Student: Which surface of human Grifin does this nanobody cover?

The target sequence is: MAVQSKAFCAGGLAPGWKLLVQGHADSGEDRFETNFLLETGDIAFHIKPRFSSATVVGNAFQYGRWGPEQVSSIFPLAPGEPFEIEVSWDAEHFHVYAPEHKVLQFPCRQRPLGATTRVRVLSDHCLAQVELAKRGLSWGDRGY

The starting nanobody is: QVQLVESGGALVQPGGSLRLSCAASGFTFSSYAMRWYRQAPGKEREWVAGISSDSGYTSYEDSVKGRFTISRDDARNTVYLQMNSLKPEDTAVYYCTTEGTYDSYGFDYWGQGTQVTVSS

Predicted starting complex, target first:
């Protein structure tokens, strides 16, 4: 299992940025998730593609419990194929894109956004890149 | 298979102290944050304390801050909760958990818990 973590700049999570995750789906295993973390271990946004159901799940973990799931049937991964997932955010939502797909829009449940200090990607798949970048190169900016 | 075994709960008088332990197996313990939760009868499970994987950060629910201390021993795959100045409202079953338990299709990796009862 690969683990990659990125810290946000001083002041934590801010609009105008994205996370790019690129890799290769080596199997139909479900161990691939991204967690936007507070120092407390709370999760402002959890995103998990589930190969077993071909869905993408979004949730948050606050005050010791998971909230209600949001589930998308748009599943942009296939075993044996390269994949690319972009997560961007603004003051109101997290947005998840893949090439030619808007996958999920998840309302922010955690305030302030700046309390979220890092992102952690856990994967059994091969990861080629995990990168924080300025928004403006996202799939969402291409009209999806 | 993730397993979490809590121990150390007892009946104590108000103002007393207890040290809870949680033995963990089935995952790389040193790579994950650990947390304590508690559940009083008829209430939802609530977060109590957390500790990061490198022990660099600890955090506490407001009502236990200054009284409870979370710690970990990576060599023994064990997380602890030292509870001092116990109050009747601390009466609950205490559970440990680890970061990432959600990815099991909503299955909780909760143990049996350990009962703490604070009464005179």
């Amino acid at each position: 299992m690969a683990v990659q973590s990125k810290a946000f700049c001083a002041g934590g999570l801010a609009p105008g940025w994205k996370l790019l995750v690129q890799g290769h789906a080596d199997s139909g295993e479900d161990r691939f998730e991204t967690n936007f973390l507070l120092e407390t271990g709370d999760i402002a946004f959890h995103i998990k593609p589930r190969f077993s159901s071909a869905t993408v799940v979004g949730n948050a973990f606050q005050y010791g419990r998971w909230g209600p799931e949001q589930v998308s049937s748009i599943f942009p991964l296939a075993p044996g194929e390269p994949f690319e997932i972009e997560v961007s955010w603004d003051a109101e939502h997290f947005h998840v894109y893949a090439p030619e797909h808007k996958v999920l829009q998840f309302p922010c449940r955690q305030r302030p956004l700046g309390a979220t200090t890092r992102v952690r990607v856990l994967s059994d798949h091969c990861l080629a890149q995990v990168e924080l970048a300025k928004r403006g190169l996202s799939w969402g900016d291409r009209g999806y | 298979q993730v397993q979490l075994v809590e121990s150390g709960g007892a009946l104590v008088q108000p103002g007393g102290s207890l040290r809870l332990s949680c033995a963990a197996s089935g995952f790389t313990f040193s790579s994950y944050a650990m947390r304590w939760y508690r559940q009083a009868p008829g209430k939802e499970r609530e977060w109590v304390a957390g500790i990061s994987s490198d022990s660099g950060y600890t955090s506490y629910e407001d009502s236990v801050k200054g009284r409870f201390t979370i710690s970990r021993d990576d060599a023994r795959n064990t997380v602890y909760l030292q509870m001092n100045s116990l109050k009747p409202e601390d009466t609950a079953v205490y559970y440990c958990t680890t970061e990432g338990t959600y990815d099991s299709y909503g299955f909780d990796y909760w143990g049996q818990g350990t009962q703490v009862t604070v009464s005179s």

Tutor: The modelled site is a stretch of beta strands and adjoining loops, mixing charged and hydrophobic side chains. All structures, and all verdicts on binding, are computed rather than measured. Numbering is sequential along each chain, not an antibody scheme.

Student: Suppose someone swaps G50Y+S55G into the nanobody's CDR2. Is that an upgrade for binding?

Tutor: The start has no reliable pose, so its contacts are unknown. The prediction is a wash, with the variant equally poor. The start remains our working design.

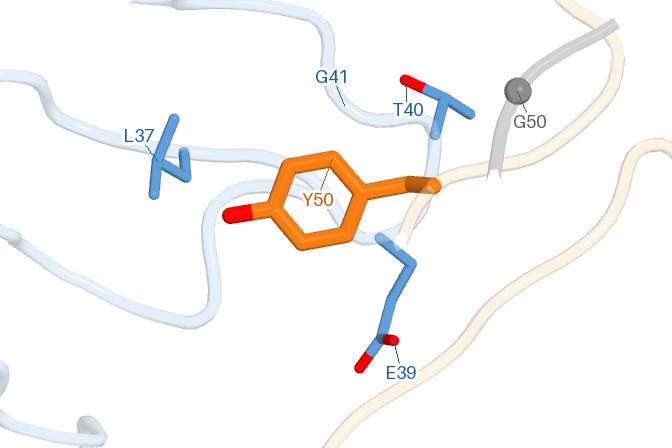
G50Y near Grifin's L37, E39, T40 and G41, with the old side chain gray, the new one orange and target residues blue. Each close-up shows one of several predicted models, with close polar atoms joined by dashes; the text goes by what most predictions agree on, which may be fewer bonds.

Student: Is Y57S, also in CDR2, a stronger binder?

Tutor: No, it is predicted to be just as poor. Neither version settles convincingly on Grifin.

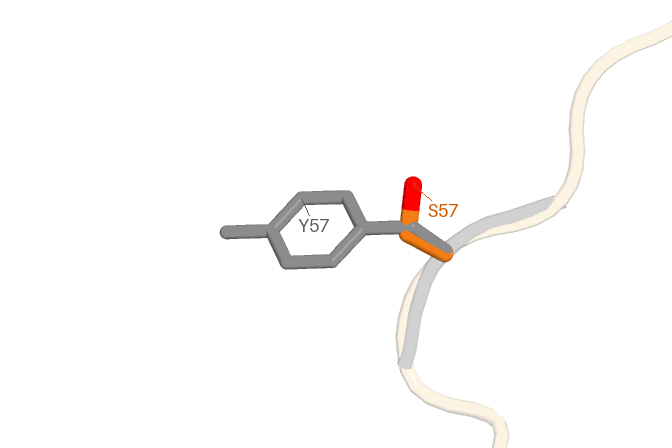
Y57S, with no target residue close enough to draw.

Student: Rank G50Y+Y57S+T101W, which reaches into CDR3, against the working design. Which binds more strongly?

Tutor: Neither; they look equally poor in the predictions, and the pose stays uncertain.

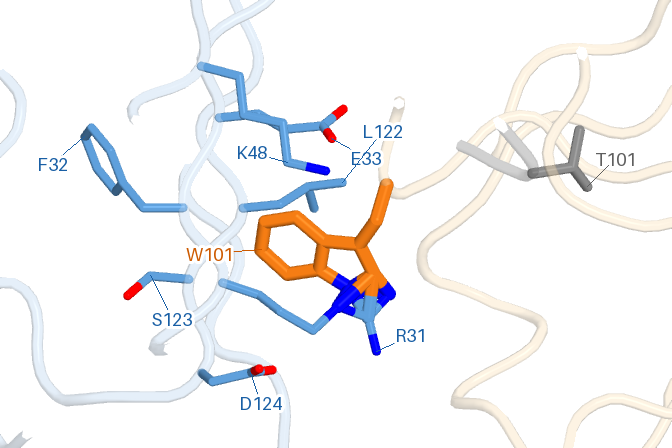
T101W near Grifin's R31, F32, E33 and L122.

Student: Would just G50Y+Y57S be an upgrade?

Tutor: No, another computed wash, with no dependable contacts to interpret.

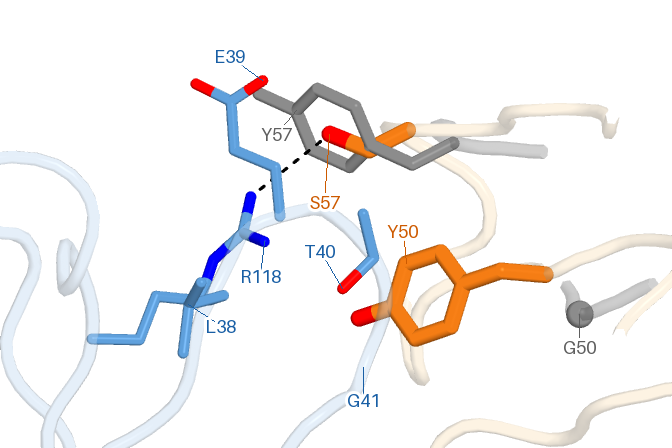
G50Y+Y57S near Grifin's E39, T40, G41 and R118.

Student: Is A33D+S53D+E99M+T101W, spanning all three CDRs, a stronger binder?

Tutor: Yes, it is predicted to be stronger, and it becomes the working design. In CDR3, W101 lies against Grifin's R31, F32, E33, L122, S123 and D124. M99 rests on the target's I43 and F61 and makes a backbone hydrogen bond to its R120. In CDR1, D33 forms a salt bridge with Grifin's R118, while D53 in CDR2 has no steady partner.

Methionine probably suits that hydrophobic patch better than charged glutamate, and tryptophan offers a broad packing surface. No edit earns the credit alone, though, and T101W does not rescue the earlier combination.

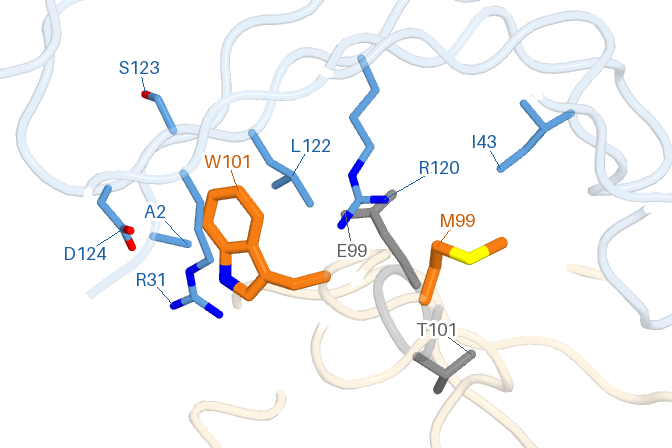
E99M+T101W near Grifin's R31, I43, R120 and L122.

Student: Rank G50Y against this working design. Which binds more strongly?

Tutor: G50 has no lasting contact here. The variant appears far stronger in the prediction, so the edit is kept. Y50 lies against Grifin's T40 and G41 and hydrogen-bonds to its R118. The pose shifts: the binder's S59 hydrogen-bonds to the target's T40 backbone, its W47 moves from that T40 to G64, and its D33 lets go of R118.

The ring plausibly fills space that glycine leaves empty. Since earlier variants with G50Y show no gain, the benefit seems to depend on the edits already adopted.

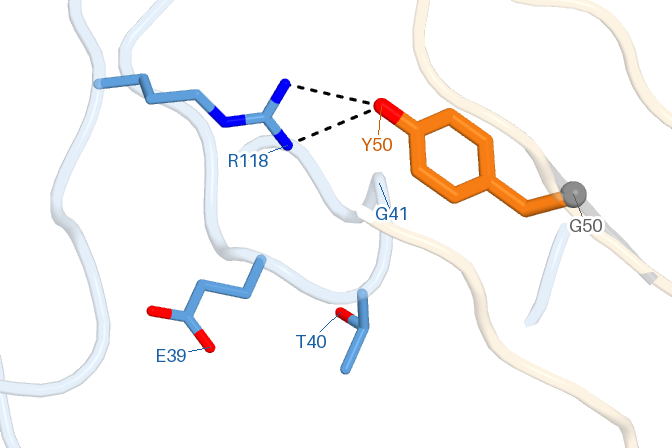
G50Y near Grifin's E39, T40, G41 and R118.

Student: Suppose someone swaps in Y57S+Y105G. Is that an upgrade?

Tutor: Y57 leans on Grifin's E39 and R118, while Y105 in CDR3 only grazes its E69. The predicted result is more of a wash, so neither edit stays. S57 still touches E39, and G105 brushes the target's N59 and W66. The binder's D33 and D53 switch their salt bridges from Grifin's R120 to R118, perhaps an even trade.

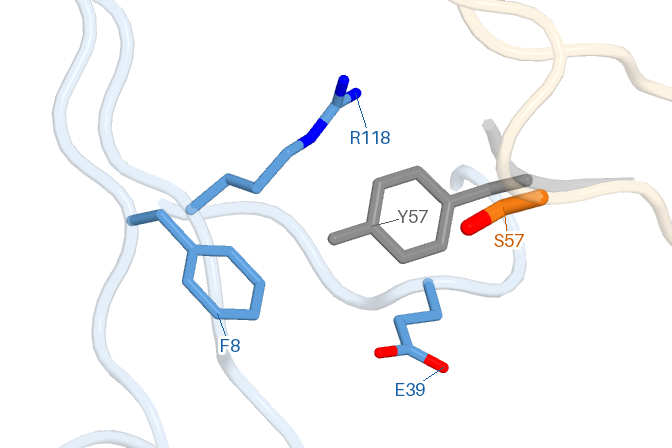
Y57S near Grifin's F8, E39 and R118.

Student: Is Y57S+T97A a stronger binder?

Tutor: Y57 has those same partners, and T97 in CDR3 has no steady one. Predicted binding is equivalent, and the working design stands. S57 retains only Grifin's E39, and A97 finds no partner, suggesting that the ring at 57 is dispensable.

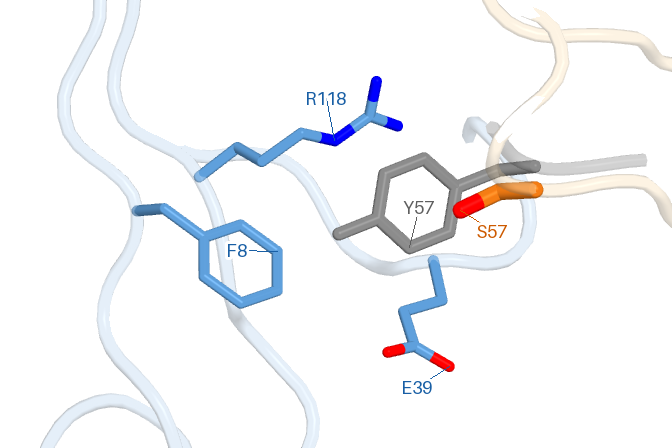
Y57S beside the target's F8, E39 and R118.

Student: How does D53E+Y105G rank against the working design?

Tutor: D53 forms salt bridges with Grifin's K6 and R120, and Y105 skims its E69. The working design is predicted to bind more strongly, so it stays. E53 keeps both bridges and reaches the target's V3, while G105 makes no steady contact. But the pose shifts, and the binder's S31, R35 and Y37 lose hydrogen bonds to Grifin's Q4, G41 and G64.

Glutamate's extra carbon may push the binder out of register. Y105G is tolerated alongside Y57S, which points toward D53E without isolating it.

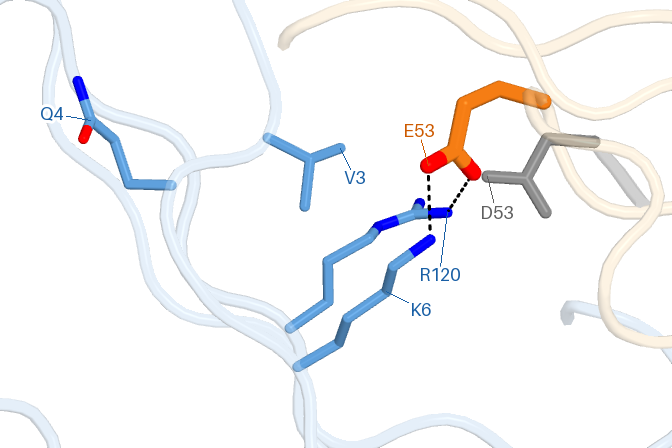
D53E near Grifin's V3, Q4, K6 and R120.

Student: Would swapping G56S+Y57H into CDR2 be an upgrade?

Tutor: G56 has no regular partner, and Y57 touches Grifin's E39 and R118. It computes as a wash and is set aside. H57 keeps both contacts, apparently one ring standing in for another, and S56 adds none.

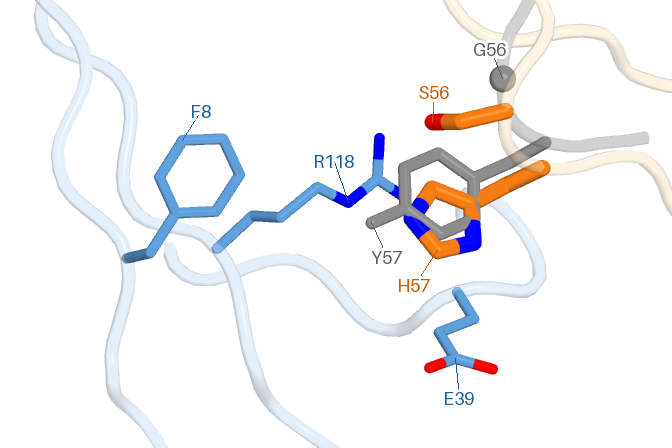
G56S+Y57H near Grifin's F8, E39 and R118.

Student: Is Y57S+T98K+S104R a stronger binder?

Tutor: Y57 again starts against Grifin's E39 and R118. In CDR3, T98 has no steady contact and S104 just brushes the target's R50. The variant is predicted to be stronger, and all three edits carry forward.

The contacts don't explain the gain. S57 keeps only E39, K98 finds no partner, and R104 puts a positive charge near the positive R50, which is normally unfavorable.

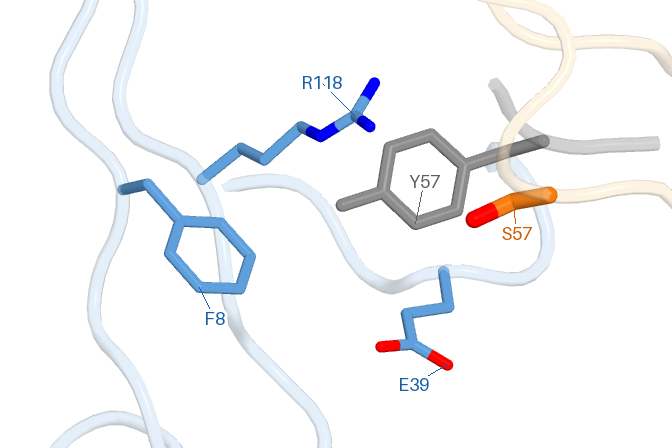
Y57S with Grifin's F8, E39 and R118.

Student: Rank Y32W, in CDR1, against this working design. Which binds more strongly?

Tutor: Y32 has no stable contact with Grifin. The two look equivalent in the prediction, so tyrosine stays. W32 reaches the target's L122, but the binder's R35 loses touch with Grifin's F61, and such changes may cancel.

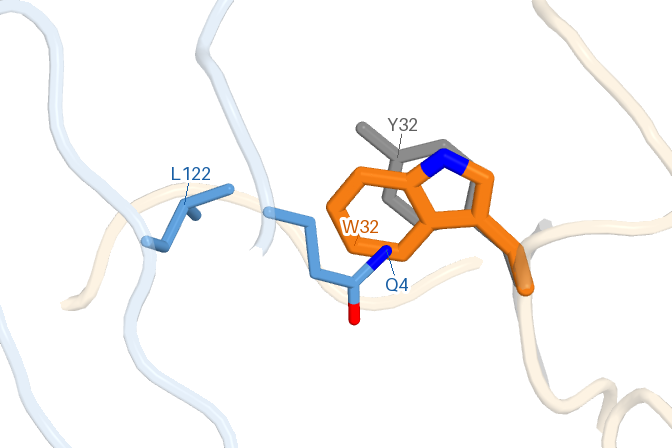
Y32W near Grifin's Q4 and L122.

Student: Suppose someone swaps in Y32W+D54S+Y105G. Is that an upgrade?

Tutor: None of the three old residues holds a steady contact now. It is a predicted wash, and nothing is adopted. W32 meets Grifin's Q4, R120 and L122, while S54 and G105 graze its R118 and W66, respectively. The binder's D33 and E44 lose salt bridges to the target's R120 and R65, possibly offsetting the added packing.

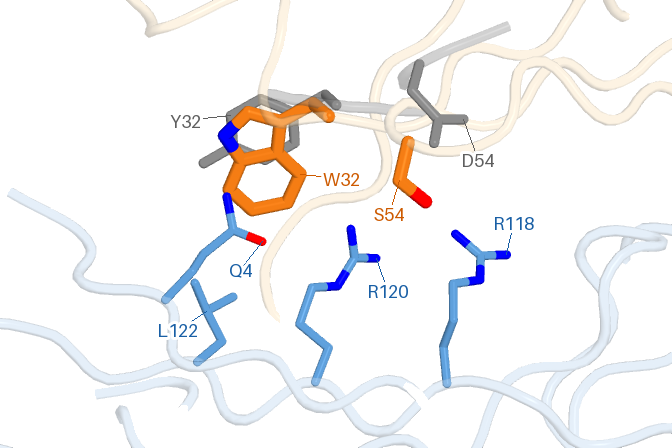
Y32W+D54S near Grifin's Q4, R118, R120 and L122.

Student: Is Y32W+S55G a stronger binder?

Tutor: Neither Y32 nor S55 steadily engages Grifin. Expected binding is equivalent, leaving the working design unchanged. W32 again meets the target's L122, and G55 has no partner. The binder's E44 loses its bridge to Grifin's R65, so contacts again seem merely traded.

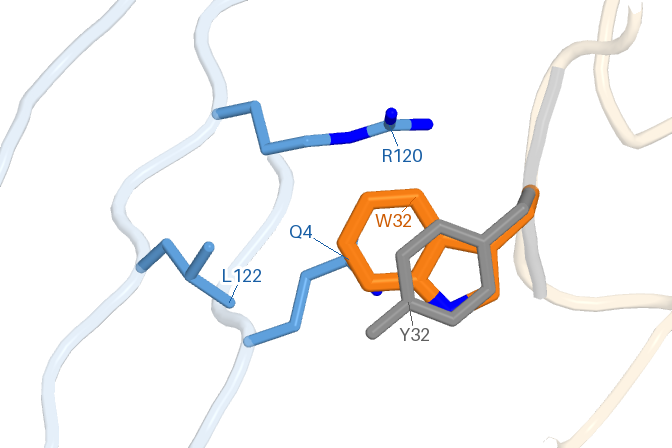
Y32W near Grifin's Q4, R120 and L122.

Student: Which design comes out best overall?

Tutor: The one carrying A33D+G50Y+S53D+Y57S+T98K+E99M+T101W+S104R. It is predicted to bind far better than the start, with a confidently modelled interface.

Its sequence is: QVQLVESGGALVQPGGSLRLSCAASGFTFSSYDMRWYRQAPGKEREWVAYISDDSGSTSYEDSVKGRFTISRDDARNTVYLQMNSLKPEDTAVYYCTKMGWYDRYGFDYWGQGTQVTVSS

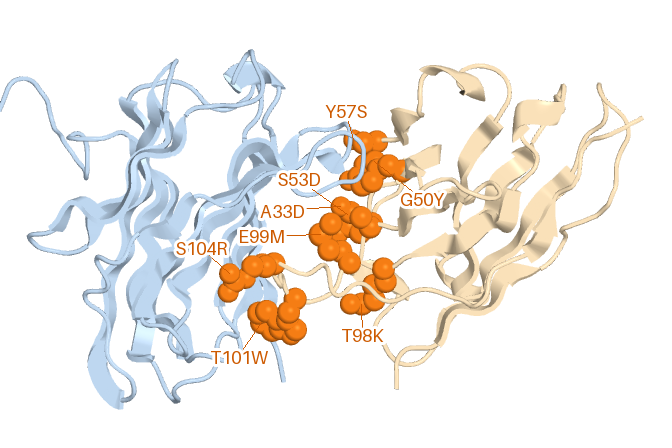
The final complex, with Grifin pale blue, the binder pale orange and side chains that differ from the start as orange spheres.

Student: So what does Grifin want from a binder?

Tutor: The predictions favor a large aromatic at binder position 101, against Grifin's R31 to E33 and L122 to D124, and a hydrophobic side chain at 99, against its I43, F61 and W66. They favor aspartates at 33 and 53, facing the basic patch around the target's R120 and K6. With that group present, tyrosine at 50, over Grifin's T40 and G41, gives the clearest single gain.

Unedited residues also carry the modelled interface. The binder's Y102 hydrogen-bonds to Grifin's E33, K48, N59 and E69, and framework residues Y37, E44, R45 and W47 hold the target's loop from Y63 to R65.

Binder position 57 tolerates serine or a ring, and S57, K98 and R104 are favored only as a set. The predictions show no reward for extra bulk at 32, and they argue against lengthening D53 to glutamate, at least together with Y105G.